Engineer: A lone tyrosine stands out at this site, among helices rich in threonine and glutamine. The target is an ArsR/SmtB family metalloregulator transcription factor from Ostreibacterium oceani, and the binder is a nanobody, numbered sequentially rather than by an antibody scheme.

The target sequence: MNKIMNKMSQQFKALSDLSRLRIIAALCTYDELCACHLSELLGFANATITRHMALLIAADWVRRNKQGRWVYYRLNTDNPLVQALQPTLIQTFQSDATCQADTTRLAAIIVASAADQKLCKLSTH

The starting nanobody: QVQLQESGGGLVQPGGSLRLSCAASGTTLSPLFSGWYRQAPGKERELVASIVSGGTLIYAESVEGRFTISRDNVKNTLYLQMNSLKPEDTAMYYCRDPNARSWGQGTQVTVSS

Computed backbone of the complex, before any changes:
């Protein structure tokens, strides 16, 4: 059994979903995002976003960071495959109409959530 | 690799103005997103102004009407014009572009009487 090939297969399967591709594009652009930003962007319940993030984390695409009681997500740039593919993904996403629209909506979502002091609370204990 | 160099910060009195610059080198600024963030001591970094695809400008409510983001594609430079500055605007200011993979050192803005 080849553990390297199995892991690489898992990593590419994690990107074989349009919603997860949109999440990756958002993280390429904005550095750190929380589940509420992504939930509002995609129109999904927080539980659905959490499931997508769990798949991306298990495949080493995304890292979850805890800052006090707040949980944020970012690209796992310590992973060699993520690091190698990121420039190509960014160049591809910048020409895509959906990614362009997502970027505009997400900028508005981020500044509105800060103004209303609606911070994502994702600590589930 | 794109490198971003922030400049133009300084000490100003309340009501004053500053113009921040962000020079990009190594490639061009992304057509998808360019933005200014700020981070005050003990606070999280917050997005204050952005230019997104199609040239749409989006501002945080706390700076709208006082700050103006602009971009010069010939000079490959992003700007933030900051008018009517308040002590609450005191922070380290950073520019961001998806083609840059790390934050720069930033430029300090200090507004005090």

How do they meet?

Analyst: Every structure and outcome here is computed, and none has been tested by experiment. The binder's CDR1 lies against the target's Thr29, that tyrosine (Tyr30), Gln94, Gln100 and Thr103. CDR2 and nearby framework follow the target helix from Gln100 to Val111, while CDR3 reaches Thr29, Asp31 and Gln83.

Engineer: Take Val52Met with Thr56His in CDR2. Val52 rests on the target's Thr103 and Thr104, while Thr56 has no lasting contact. Is this mutant predicted to outperform the running best, our starting design?

Analyst: No, it underperforms badly, and the model cannot place it reliably. Methionine may be too long for a spot so near the helix, but the histidine could also be responsible.

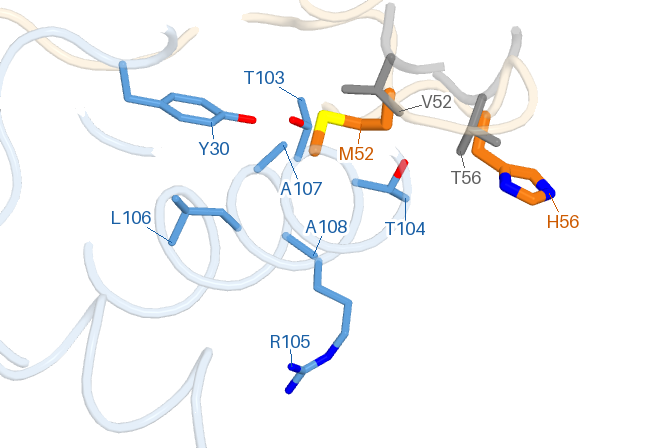
Val52Met and Thr56His laid onto the earlier pose near the target's Thr103 and Thr104, with old side chains gray, new ones orange and target residues blue. In every panel, a dashed line is a polar contact in that particular model; a bond that most other predictions lack is treated as absent in the text.

Engineer: Suppose Val52Thr were built with Pro98Ala, replacing the CDR3 proline that leans on the target's Thr29. Would that beat the running best?

Analyst: Probably not; it is predicted to fall far short, with no dependable docking. Threonine keeps valine's shape but adds polarity, and alanine loosens the backbone. Either might disturb the fit.

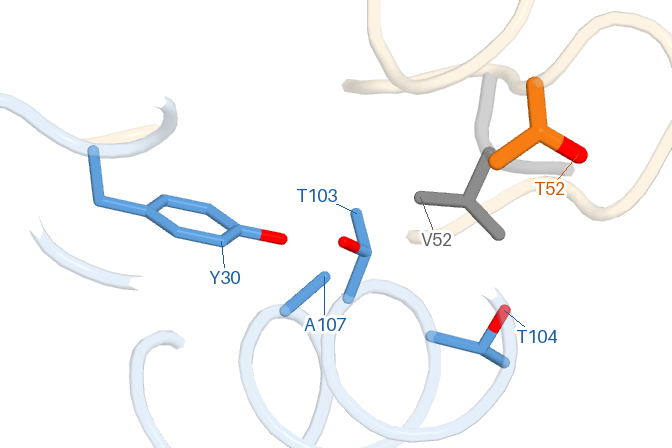
Val52Thr laid onto the earlier pose beside the target's Thr103, Thr104 and Ala107.

Engineer: Consider Thr56Glu with Arg101Phe. Thr56 sits free, and Arg101 hydrogen-bonds to the backbone of the target's Gln83. If these were the only differences, would predicted binding remain the same?

Analyst: No, it would increase, and both edits enter the running best. Glu56 grazes the target's Thr104, while Phe101 lies against its Gln86. Nonpolar contact may suit that spot better than a flexible, charged arginine, though the credit cannot be divided between the edits.

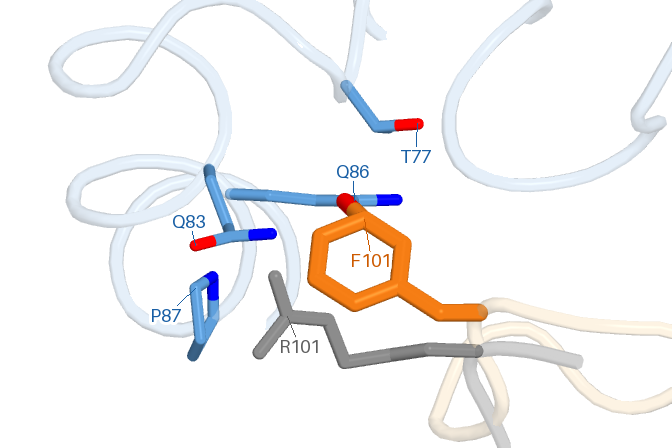
Arg101Phe near the target's Gln83, Gln86 and Pro87.

Engineer: The binder's Ile58 covers the target's Thr104 and Ala107. Any binding benefit from Ile58Lys?

Analyst: None. It's a large predicted liability. Lys58 keeps Ala107 but loses Thr104, and the binder's Ala60 leaves Val111. A new hydrogen bond from the binder's Arg96 to the target's Cys28 backbone does not compensate. This largely nonpolar helix face probably offers little to a charge.

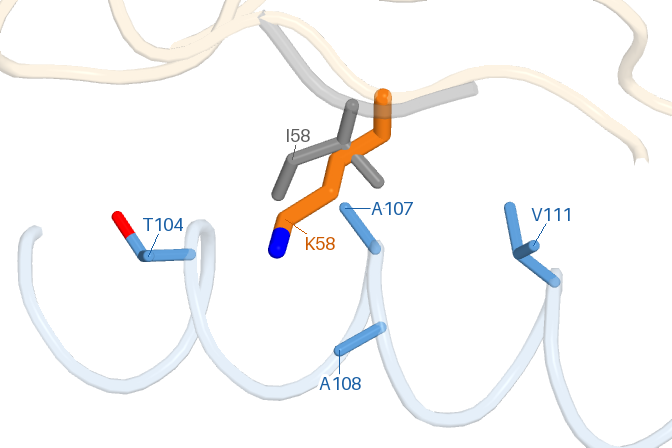
Ile58Lys beside the target's Thr104, Ala107 and Val111.

Engineer: Leu32 in CDR1 nestles among the target's Gln94, Gln100 and Thr103. Would Leu32Glu bind better or worse than the running best?

Analyst: Much worse, by prediction, and its placement becomes uncertain. Those neighbors are polar, but their carbon atoms can still cradle a leucine. A carboxylate there would probably shed water without finding a countercharge.

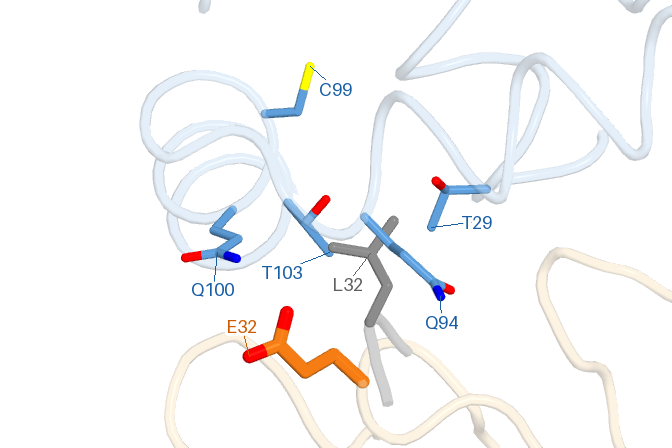
Leu32Glu laid onto the earlier pose among the target's Gln94, Gln100 and Thr103.

Engineer: The binder's Phe101 rests on the target's Gln86. Which direction does predicted affinity move with Phe101Pro?

Analyst: Nowhere; it stays about level, so Phe101 remains. Pro101 holds no steady contact, but the binder's Glu44 picks up the target's Trp70, and its Leu47 picks up Ala107. Those gains may offset the loss, and the aromatic ring seems dispensable.

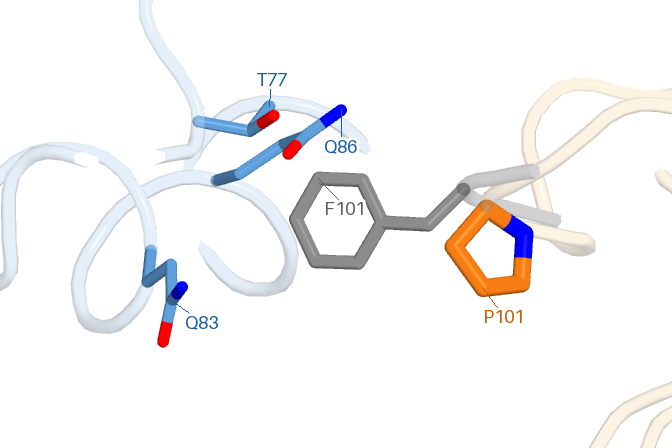
Phe101Pro near the target's Gln83 and Gln86.

Engineer: Ser53 in CDR2 sits against the target's Gln100. Does Ser53Asp outperform the running best in the predictions?

Analyst: No, it underperforms severely, and no trustworthy binding position emerges. Aspartate is larger and charged, so I suspect it is hard to accommodate this close to the helix.

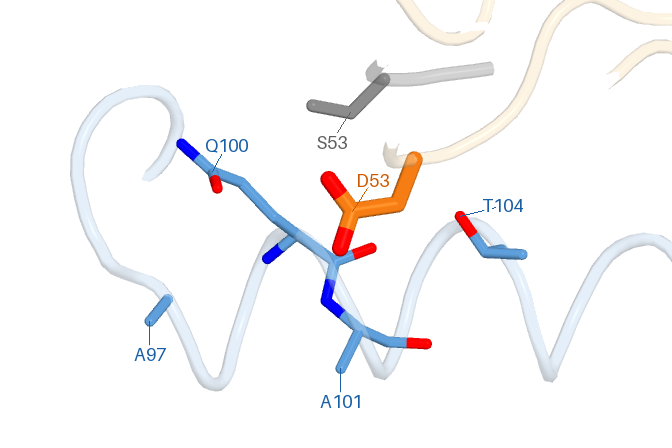
Ser53Asp laid onto the earlier pose beside the target's Gln100 and Thr104.

Engineer: The binder's Phe33 spans the target's Thr29, Tyr30 and Thr103. Assuming Phe33Leu were built, would it beat the running best?

Analyst: Probably not; it is expected to fall well short, and the model no longer settles on a complex. Leucine is still hydrophobic, which suggests that the ring's breadth and flatness matter for bridging the two target helices.

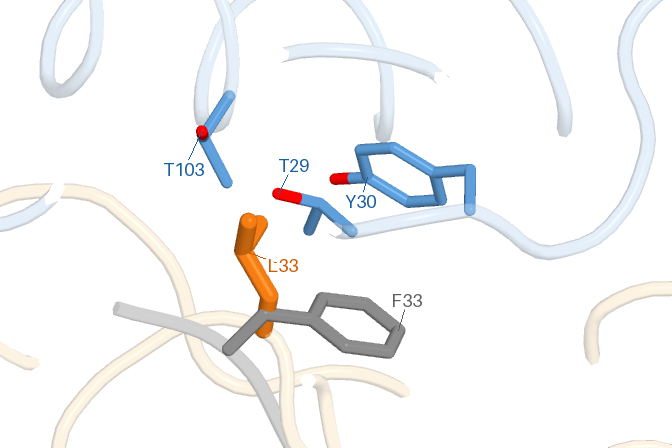
Phe33Leu laid onto the earlier pose by the target's Thr29, Tyr30 and Thr103.

Engineer: The binder's Pro31 lies on the target's Gln94, and its Ser50 just brushes Ala107. With Pro31Asp and Ser50Leu as the only differences, would predicted binding hold steady?

Analyst: No, it would decrease sharply, leaving the docking in doubt. Aspartate could unsettle CDR1, or leucine could crowd the helix. This mutant alone cannot say which.

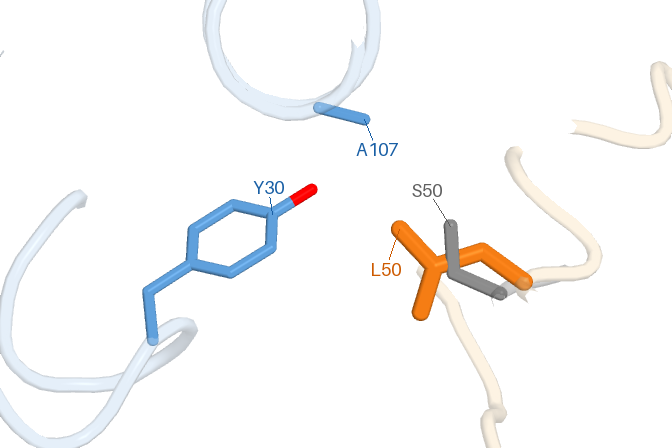
Ser50Leu near the target's Tyr30 and Ala107.

Engineer: Any benefit from Ser30Tyr with Phe33Leu? In the running best, Ser30 skims the target's Gln94, and Phe33 meets Thr29, Tyr30 and Thr103.

Analyst: None. The pair is a heavy predicted liability, with no convincing bound arrangement. Phe33Leu does that by itself, so all we learn is that a tyrosine at binder position 30 does not rescue it.

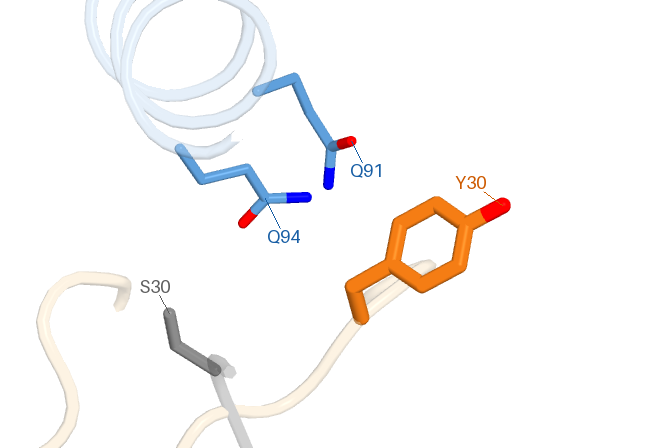
Ser30Tyr laid onto the earlier pose near the target's Gln91 and Gln94.

Engineer: Would Phe101Ile, replacing the ring that lies on the target's Gln86, bind better or worse than the running best?

Analyst: Better, as modelled, and it becomes the running best. Ile101 keeps Gln86, and the binder's framework gains contacts with the target's C-terminal tail: Tyr37 meets Leu122, Gln39 hydrogen-bonds to the Thr124 backbone, and Glu44 meets Lys121. The binder's Ala60 loses Val111. The compact, branched side chain may allow a slightly different seating, though the local contact doesn't explain the distant gains.

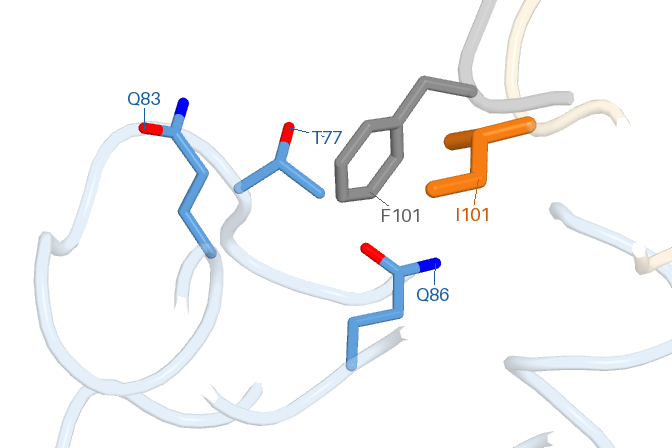
Phe101Ile beside the target's Gln83 and Gln86.

Engineer: The binder's Leu32 still meets the target's Gln94, Gln100 and Thr103, and Val52 now rests on Thr104. Which way does predicted affinity move with Leu32Asp and Val52Thr?

Analyst: Steeply downward, and the model cannot dock the mutant with any assurance. Given Leu32Glu, the acid is a likely cause. Val52Thr appears only alongside other edits, so its own effect is unknown.

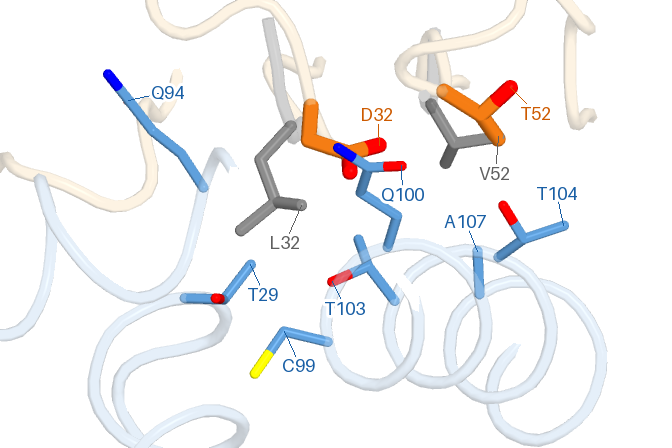
Leu32Asp and Val52Thr laid onto the earlier pose along the target's Gln94, Gln100, Thr103 and Thr104.

Engineer: The binder's Tyr59 lightly touches the target's Val111, and Pro98 sits on Thr29. Is Tyr59Asn with Pro98Met predicted to outperform the running best?

Analyst: No, it underperforms by a wide margin. Asn59 still grazes Val111, Met98 keeps Thr29 and adds Gln94, and the binder's Ala60 regains Val111. But the newly won tail contacts vanish, and the binder's Glu44 ends up near the target's Glu32, where like charges repel. Either edit might have shifted the seating.

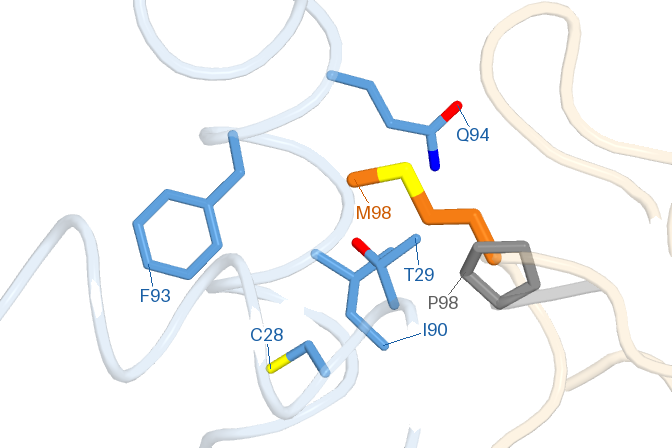
Pro98Met near the target's Thr29, Ile90 and Gln94.

Engineer: If Pro31Asp were built on its own, replacing the proline against the target's Gln94, would it beat the running best?

Analyst: Probably not; they're predicted to be about even, so Pro31 stays. Asp31 in the binder only brushes Gln94 and presumably remains exposed to water. That points to Ser50Leu as the trouble in the earlier pair, although the background differs.

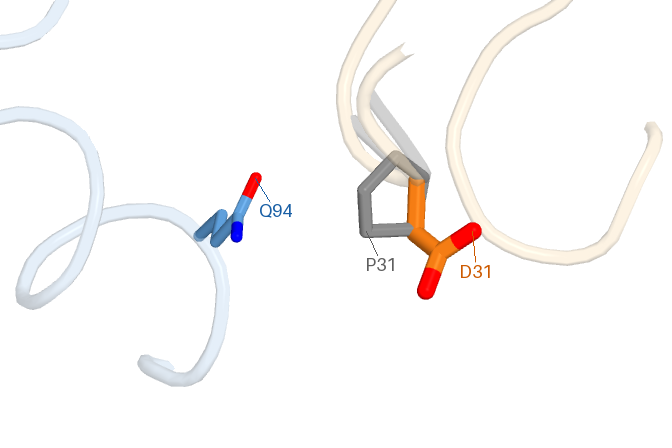
Pro31Asp beside the target's Gln94.

Engineer: If Pro98Val, at the CDR3 contact with the target's Thr29, were the only difference, would predicted binding remain the same?

Analyst: No, it would decrease greatly. Val98 keeps Thr29 and adds Ile90, the binder's Arg96 forms a salt bridge with the target's Asp31, and its Ala60 regains Val111. Yet the tail contacts of the binder's Tyr37, Gln39 and Glu44 disappear, as in the Met98 mutant. Proline probably holds CDR3 in a shape that matters more than extra local contact.

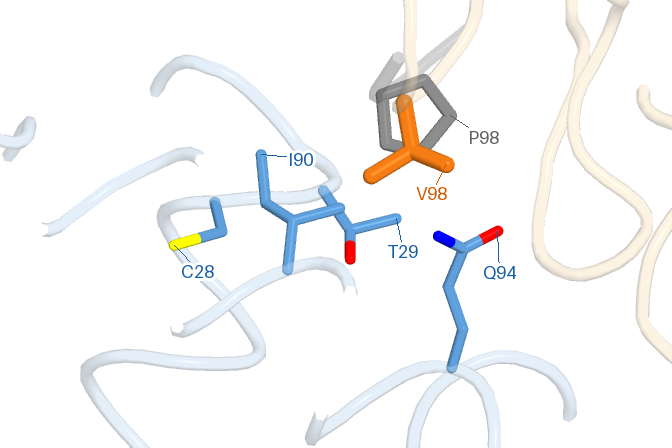
Pro98Val near the target's Thr29 and Ile90.

Engineer: Any binding benefit from Thr28Val with Ile101Pro? The binder's Thr28 has no persistent partner, and Ile101 rests on the target's Gln86.

Analyst: None. It's a major predicted liability. Val28 stays clear of the target, and Pro101 hardly reaches Gln86. The binder's Tyr37 and Gln39 lose the tail, and its Arg45 loses a backbone-to-backbone hydrogen bond with the target's Ser123. Proline earlier only matched phenylalanine, which isoleucine surpasses, so it is the likelier cause, though Thr28Val isn't excluded.

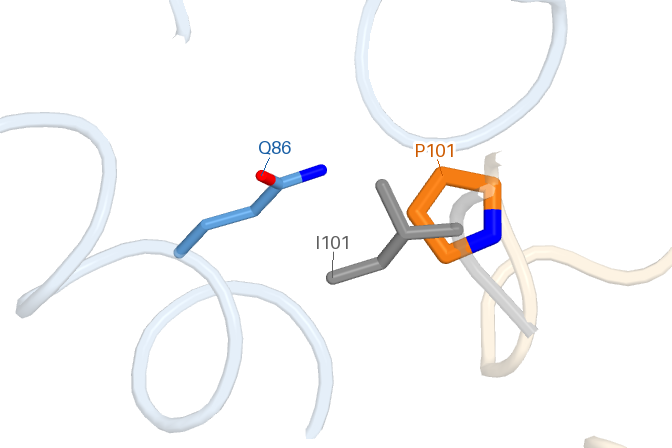
Ile101Pro beside the target's Gln86.

Engineer: Which design comes out best overall?

Analyst: The one carrying Thr56Glu and Arg101Ile relative to the start. It is predicted to bind far better than the starting design, with a confidently modelled interface.

Its sequence: QVQLQESGGGLVQPGGSLRLSCAASGTTLSPLFSGWYRQAPGKERELVASIVSGGELIYAESVEGRFTISRDNVKNTLYLQMNSLKPEDTAMYYCRDPNAISWGQGTQVTVSS

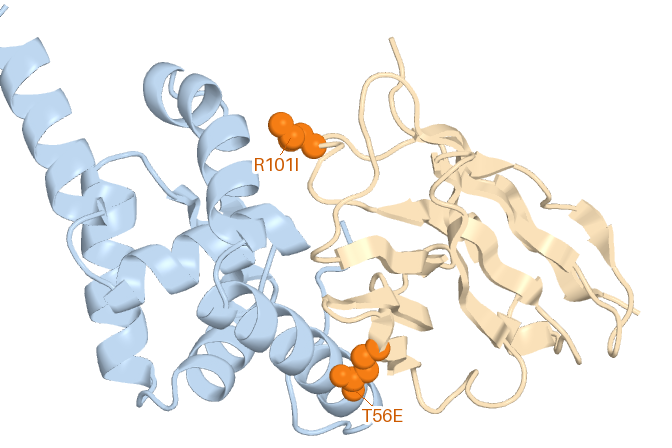
The whole final complex, with the target pale blue, the binder pale orange and the side chains that differ from the start as orange spheres.

Engineer: So what does this target want from a binder?

Analyst: The predictions favor a close-fitting, mostly nonpolar core. That means an aromatic Phe33 against the target's Thr29, Tyr30 and Thr103, and an aliphatic Leu32 among its Gln94, Gln100 and Thr103. Along the target helix from Gln100 to Val111, they favor a small, neutral Ser53 and a hydrophobic Ile58, with Val52 and Leu47 alongside.

In CDR3 they favor a rigid Pro98 on the target's Thr29 and a branched Ile101 on its Gln86. The binder's Arg96 and Trp103 engage the target's Asp31, while framework residues Tyr37, Gln39, Glu44 and Arg45 hold the tail. Binder positions 31 and 56 tolerate an acid.

The predictions argue against acids at binder positions 32 and 53, lysine at 58, shrinking Phe33, replacing Pro98 and, less certainly, adding bulk at 50 or 52. They also disfavor extra local contact that comes at the cost of the tail.